# Shaping a minibinder against a Vibrio campbellii YrhB domain protein

The target is a YrhB domain-containing protein from Vibrio campbellii, and the sequence used here may be just one domain of it. The site is built largely from loops, flanked by helix and strand.

Target sequence: MTAITYDEAHQIALGYLVQQNCEFELVLVDDKTMTLEFGWAFFYTTKIYQETQNFRYMLGGNAPIIIDNVNGAITVTGTAEPLEYYIEEYRTSRNKI

Starting minibinder, 89 residues: MSEEEKIEKKVNKIMRIVEEKLEKKGYVLPGFPTDSILEFIDKLVKGEDFDVEKTLEELPEGSDDKKKFELVLKIHKKNPEEFEKIIKQ

Co-folded model of the target and the binder:
């Protein structure tokens, strides 16, 4: 049973970006957002990288975040494995009793 | 075009090759590059020495940074001609 909406999850994701201690401004990459049975995976990058397409401005390790559609919990994934690895890891951990 | 601009363009072209090969394997591109990866590619383009062994030693075992650096090294090793073609432009 879903307790939060996409709009609420999006606001949670924006709050997460504000909390990051990043040298550059962070933005969500909304067209990459994945809808999952348990929530959403939100992607983000630096605004300067988005504007310039120069890899020198890319923030390393800005892993997508999963926001749970029941409780709004934020889970940080990773970038060192295929994305499906982190999604399945979360799915498995979420289903534990 | 300045020498700095030529180097920057080559670095970006090489990073796009890396990105394309990783994307086919499902990796998350916005967050993949690290400072160690970009430094490695920058020195490769400049023809400067890069101490790969020391860098691997300094990266924590099991860390995401080390895993990512190893992936880039594999891509470079498997595709030397693609990298060299850009470096020699």
């Amino acid at each position: 049973m879903t307790a939060i909406t996409y709009d609420e999850a999006h606001q949670i994701a924006l709050g997460y970006l504000v909390q990051q201690n990043c040298e550059f401004e962070l933005v969500l990459v909304d067209d990459k957002t994945m809808t999952l049975e348990f929530g959403w995976a939100f992607f983000y990058t630096t605004k300067i990288y988005q504007e310039t397409q120069n890899f020198r401005y890319m923030l390393g390790g800005n892993a997508p975040i999963i926001i749970d559609n029941v409780n709004g919990a934020i889970t940080v994934t990773g970038t060192a494995e295929p994305l499906e690895y982190y999604i399945e890891e979360y799915r498995t951990s979420r289903n534990k009793i | 075009m300045s020498e700095e601009e030529k180097i920057e363009k080559k670095v970006n072209k090489i990073m796009r090759i890396v990105e394309e090969k990783l994307e086919k394997k499902g990796y998350v591109l916005p967050g993949f590059p690290t400072d160690s990866i970009l430094e490695f590619i920058d020195k490769l383009v400049k023809g400067e020495d890069f101490d790969v062994e020391k860098t691997l030693e300094e990266l924590p075992e099991g860390s995401d940074d080390k895993k990512k650096f190893e992936l880039v090294l594999k891509i470079h090793k498997k595709n030397p001609e693609e990298f060299e073609k850009i470096i020699k432009q």

In the starting model, the binder's first helix lies against target Asn54 and Phe55. The loop after that helix runs past target Phe43, Gly61, Asn62, Pro64 and residues 79 to 83, while the fourth helix meets target Thr79, Ala80 and Glu81.

Nothing here was measured in a laboratory: every structure is predicted, and every effect is judged from the modelled interface. All changes are in the binder, and each mutant is made from and compared with the parent, the best design up to that point.

## The first helix and the adjoining loop

Glu8Leu/Val28Gln is predicted to bind far worse. In the parent, Glu8 of the first helix hydrogen-bonds to target Asn54, and Val28 in the loop nestles among target Phe43, Pro64, Thr79 and Leu83. The mutant cannot be placed reliably on the target. Leucine cannot make the side-chain hydrogen bond, and glutamine brings a polar amide to a mostly greasy patch, so either could be responsible.

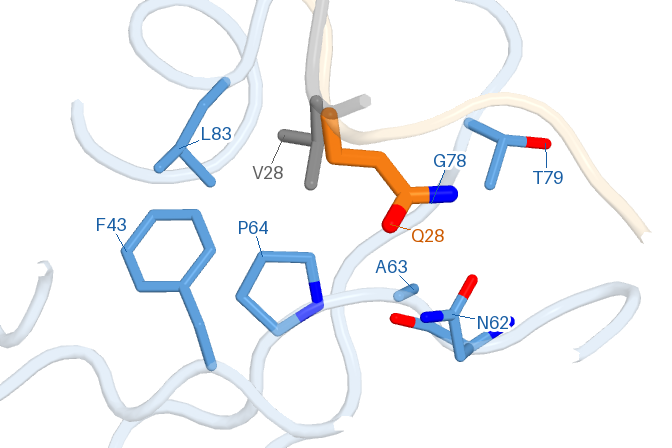
Val28Gln near target Phe43, Pro64, Thr79 and Leu83, with the old side chain in gray, the new one in orange and target residues in blue. Here and below, any dashes link polar atoms that lie close in one sampled model; the text follows the consensus of the predictions, so the two can differ.

With Arg16Glu/Tyr27Lys, the modelled interaction gets much weaker. Arg16 in the first helix had leaned on target Phe55 and hydrogen-bonded to the backbone of target Gln53, while the loop's Tyr27 covered target Ala80, Glu81 and Pro82. No dependable binding mode remains. A charge reversal and the loss of a ring arrive together, so their effects cannot be separated.

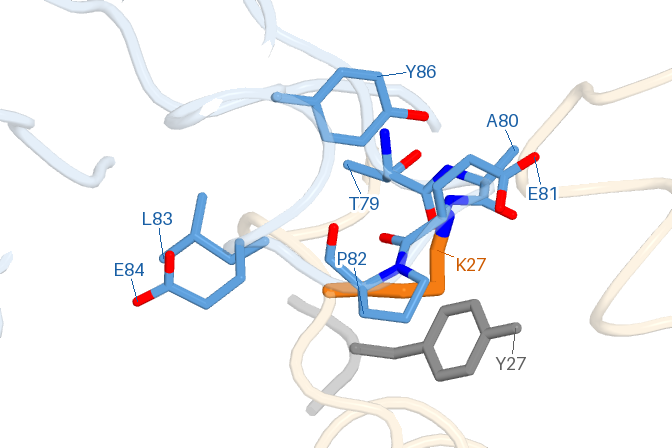
Tyr27Lys laid onto the parent's pose, beside target Ala80, Glu81 and Pro82.

Tyr27Leu is disfavored by the calculation. The contacts with target residues 80 to 82 give way to an uncertain placement. Aromatic rings often stack well against proline and peptide backbone, and a branched hydrophobic side chain is apparently no substitute here.

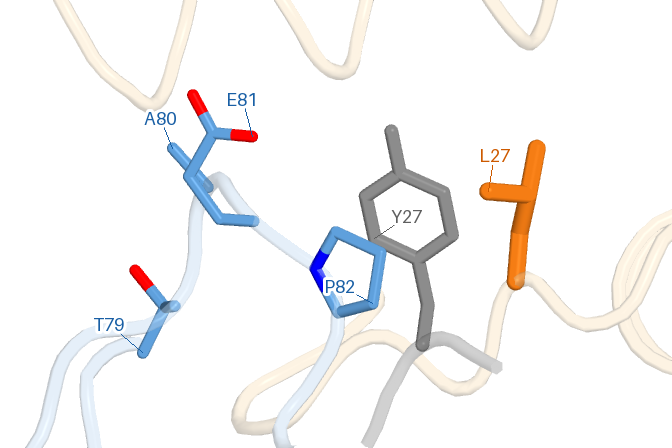
Tyr27Leu beside target Thr79, Ala80, Glu81 and Pro82.

## Around the second and fourth helices

Asp42Gly leaves the modelled interaction about the same. Asp42, in the second helix, only grazes target Arg56, and glycine makes no consistent contact. Backbone hydrogen bonds from binder Pro30 to target Asn62 and from binder Gly31 to target Thr79 also drop out, at no evident cost. The parent is kept, as it is after any tie.

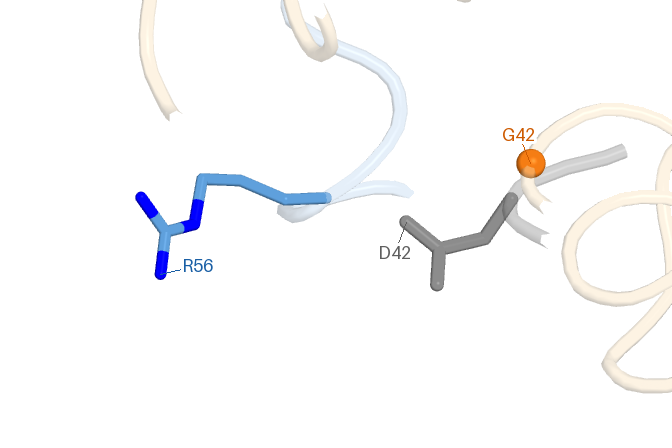
Asp42Gly and target Arg56.

Phe32Tyr/Leu38Phe is predicted to bind about as well as the parent. Loop residue 32 stays at the fringe, brushing target Met58 and Leu59 as well as Thr79. In the second helix, Leu38 had rested on target Phe55, whereas phenylalanine just reaches target Arg56. The loop shifts too, with binder Gly31 trading its backbone partner, target Gly61, for Leu59. Gains and losses may cancel.

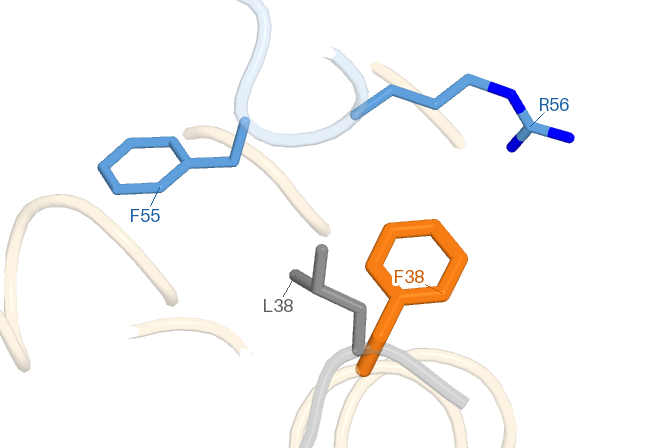
Leu38Phe near target Phe55 and Arg56.

The modelled interface deteriorates with Asp64Leu. Asp64, in the fourth helix, sits against target Ala80, and the mutant has no well-defined position on the target. Leucine might seem a natural partner for alanine, but the aspartate's small size or charge may matter more.

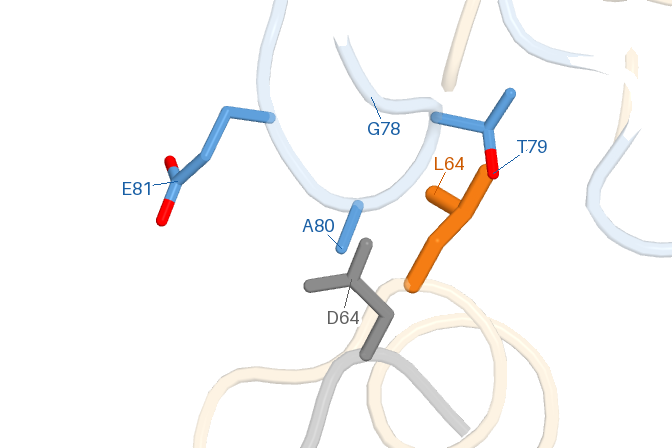
Asp64Leu laid onto the parent's pose, near target Thr79, Ala80 and Glu81.

Glu8Asp/Leu71Gln makes no appreciable difference to the calculation. The shorter acid at position 8 gives up target Asn54 and forms a salt bridge with target Arg56. In the fourth helix, Leu71 had only skimmed target Ala80, and glutamine finds no regular partner. The acid seems able to exchange one polar neighbor for another.

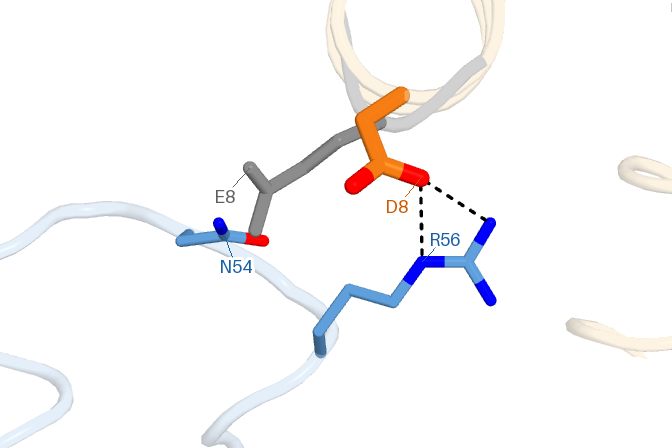
Glu8Asp with target Asn54 and Arg56.

Asp64Asn/Lys67Met is predicted to bind worse. Both original residues touch target Ala80 from the fourth helix, and Lys67 forms a salt bridge with target Glu81. With both charges removed, the docking becomes uncertain. Losing the salt bridge is a plausible cause, but the earlier result at position 64 keeps that change under suspicion too.

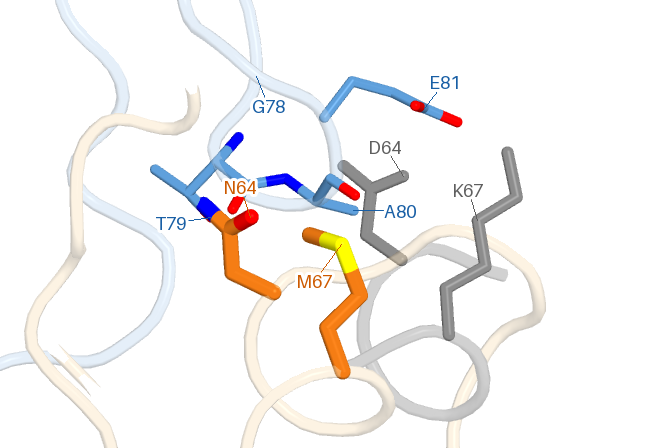
Asp64Asn/Lys67Met laid onto the parent's pose, near target Ala80 and Glu81.

## Target Phe55 and the binder's loop

Under Glu19Val, the modelled interface holds roughly steady. Glu19 in the first helix scarcely reaches target Phe55, while valine settles against the ring. That is a sensible nonpolar pairing, but contacts loosen at binder Glu8, Val28 and Pro30, perhaps offsetting it. The change is not kept.

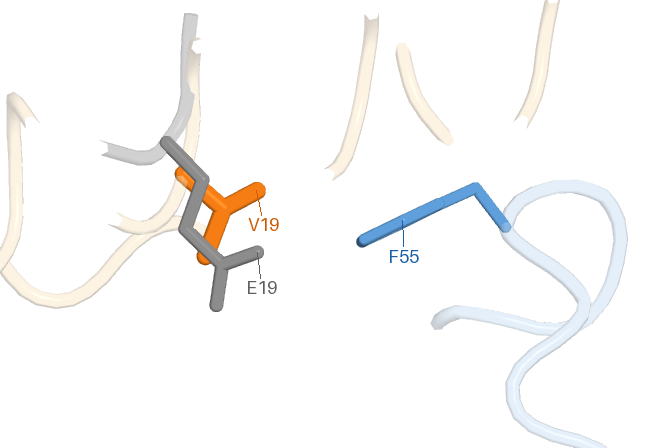
Glu19Val beside target Phe55.

Tyr27Asn weakens the modelled interaction. The ring that lay across target Ala80, Glu81 and Pro82 is gone, and the mutant's placement is unreliable. Like leucine, the small polar asparagine probably cannot reproduce that broad, flat contact.

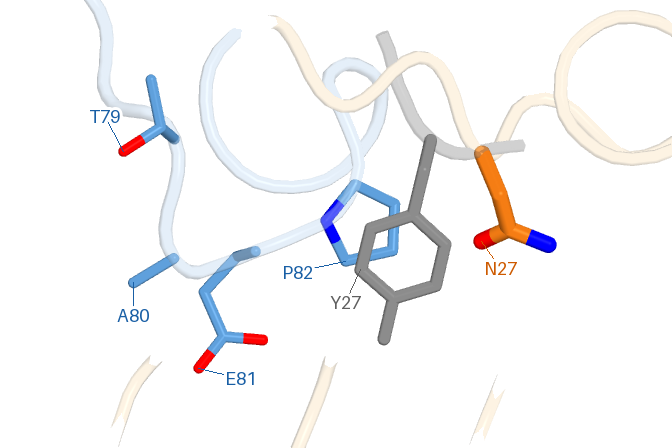
Tyr27Asn beside target Thr79, Ala80, Glu81 and Pro82.

Glu19Val/Pro30Tyr is favored by the calculation and becomes the new parent. Val19 again meets target Phe55. Pro30 had offered a backbone hydrogen bond to target Asn62, whereas tyrosine reaches target Val29, Phe43 and Thr45. Binder Gly31 also lets go of target Asn62. Since Glu19Val alone was neutral, the gain probably comes from the added aromatic contact, though the two changes could cooperate.

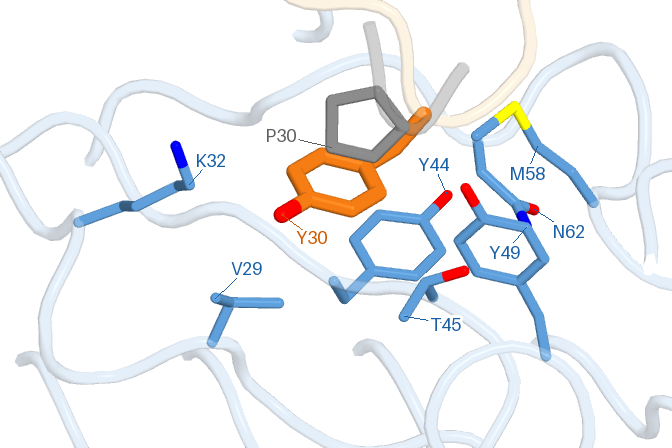
Pro30Tyr among target Val29, Lys32, Thr45, Tyr49 and Asn62.

With Tyr30Asn, the modelled interaction gets weaker. Asparagine hydrogen-bonds to target Thr45 and the backbone of target Tyr44, and touches target Asn62, but loses target Val29 and Phe43. Polar groups must shed water to pair up, so the new hydrogen bonds may be poor payment for the lost nonpolar contact.

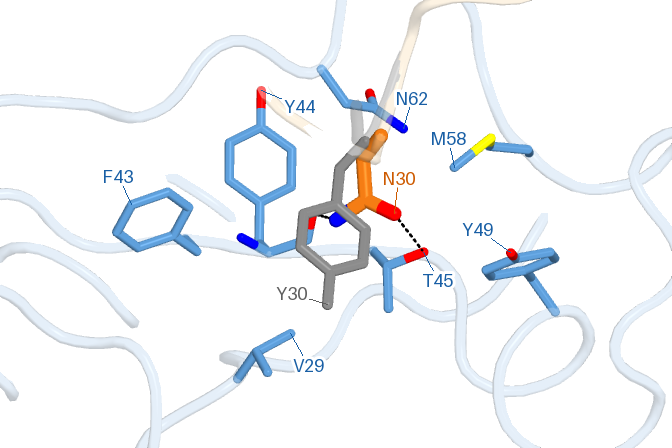
Tyr30Asn near target Val29, Phe43, Tyr44, Thr45 and Asn62.

Tyr30Trp is predicted to bind worse. Tryptophan keeps target Phe43 and Thr45 but exchanges target Val29 for Lys32, and binder Pro33 gains contact with target Phe55. Being aromatic is evidently not enough, and tyrosine's size or hydroxyl may suit this spot more closely.

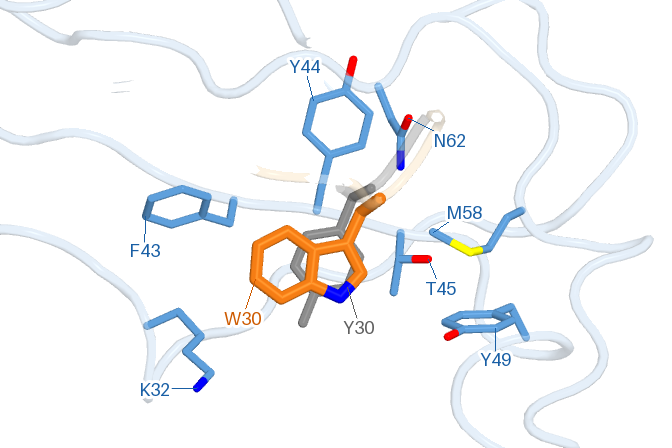
Tyr30Trp near target Lys32, Phe43, Thr45 and Tyr49.

## The loop between target Leu83 and Tyr49

The calculation disfavors Val28Ile. Isoleucine touches the same target residues as valine in this parent, Phe43, Pro64 and Leu83, and binder Gly31 regains its hydrogen bond to target Asn62. These contacts do not explain the decline, although the extra carbon may crowd a snug space.

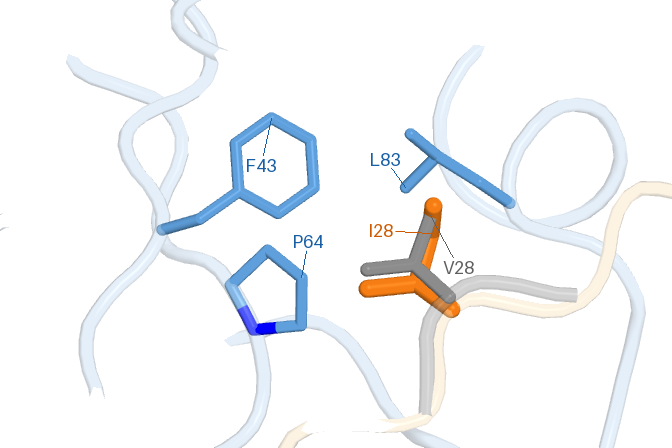
Val28Ile among target Phe43, Pro64 and Leu83.

Arg16Met/Phe32Leu makes the modelled interface deteriorate. Methionine still lies on target Phe55, and residue 32 remains marginal, glancing off target Leu59 instead of Met58 and Thr79. Little changes in the contacts. Arginine's charge, or phenylalanine's support of the loop, might matter, but neither change is isolated.

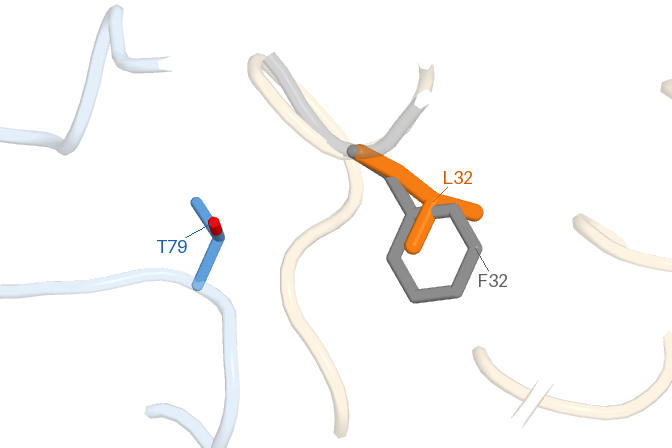
Phe32Leu and target Thr79.

With Val28Pro, the modelled interaction gets stronger, and this mutant takes over as parent. Proline keeps target Pro64 and Leu83 and trades target Phe43 for Thr79. Elsewhere, binder Arg16 hydrogen-bonds to target Tyr49, binder Tyr30 leans on that same ring, and binder Leu29 meets target Met58. Proline is compact and restricts the backbone, so it may hold the loop in a shape that suits its neighbors.

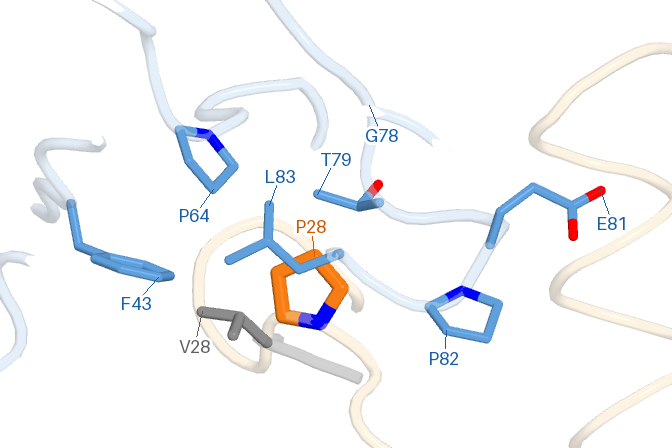
Val28Pro among target Phe43, Pro64, Thr79 and Leu83.

Tyr27Trp is predicted to bind far worse. Tryptophan still covers target Ala80, Glu81 and Pro82, but binder Pro28 loses target Leu83 and binder Leu29 loses target Met58, while binder Gly31 picks up target Asn62. The larger ring may displace the loop, although these modest shifts do not fully account for so large a drop.

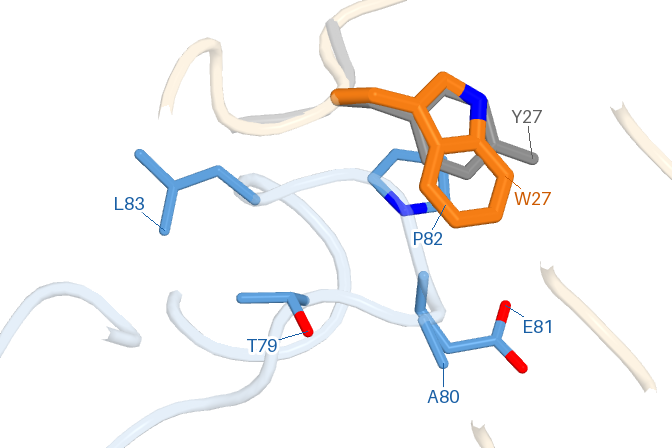
Tyr27Trp beside target Ala80, Glu81, Pro82 and Leu83.

The modelled interface improves with Leu29Glu, which is carried forward. Leucine had rested on target Met58, whereas glutamate hydrogen-bonds to target Tyr49. Binder Gly31 gains a backbone hydrogen bond to target Thr79, while binder Pro28 slips away from target Leu83. A carboxylate is a good acceptor for a tyrosine hydroxyl, and nearby target Lys32 may also welcome the negative charge.

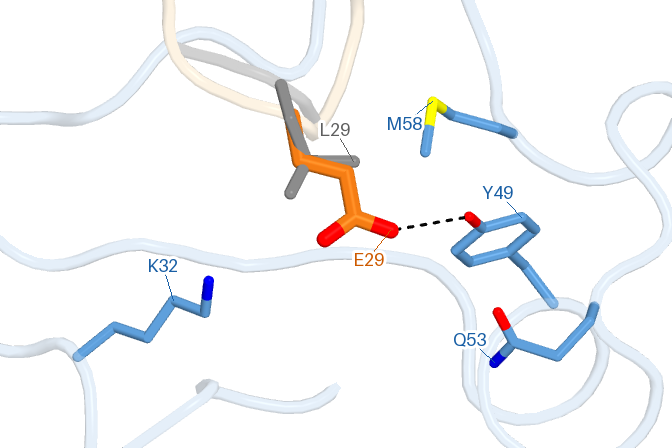
Leu29Glu near target Lys32, Tyr49, Gln53 and Met58.

## What this target wants from a binder

The best design carries Glu19Val/Val28Pro/Leu29Glu/Pro30Tyr. It has a confidently modelled interface and is predicted to bind far better than the starting minibinder.

Final sequence: MSEEEKIEKKVNKIMRIVVEKLEKKGYPEYGFPTDSILEFIDKLVKGEDFDVEKTLEELPEGSDDKKKFELVLKIHKKNPEEFEKIIKQ

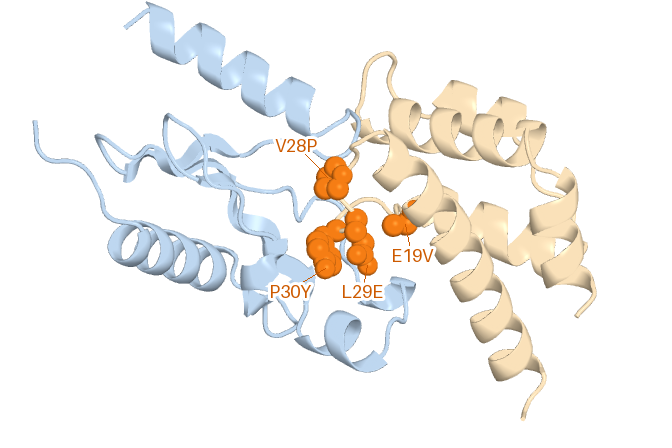
The whole final complex, with the target in pale blue, the binder in pale orange and side chains that differ from the start as orange spheres.

The predictions favor a closely fitted binder loop. Position 27 prefers tyrosine over target Ala80, Glu81 and Pro82. Position 28 does best with a compact proline, which ends up against target Phe43, Pro64 and Thr79. Position 29 prefers glutamate, paired with target Tyr49, to leucine. Position 30 favors tyrosine, which in the final model contacts target Val29, Lys32, Phe43, Thr45 and Tyr49. On either side, binder Gly26 and Gly31 make backbone hydrogen bonds to target Leu83 and Gly61.

The helices support this loop. In the first, binder Asn12, Met15, Arg16 and Val19 gather around target Phe55, though valine brings no predicted gain alone. Binder Glu8 and Glu23 form salt bridges with target Arg56 and Lys32. In the fourth, the predictions favor keeping binder Asp64 and Lys67 beside target Ala80 and Glu81, with binder Lys68 bonded to target Thr79. Fringe positions such as binder 42 and 71 appear tolerant.

The calculation argues against extra bulk in the loop, whether tryptophan at 27 or 30 or isoleucine at 28. It also disfavors replacing either tyrosine with a smaller side chain, and putting leucine at 64. Both mutants that replace binder Arg16 fare worse as well, though each carries a second change, so keeping that arginine is a precaution.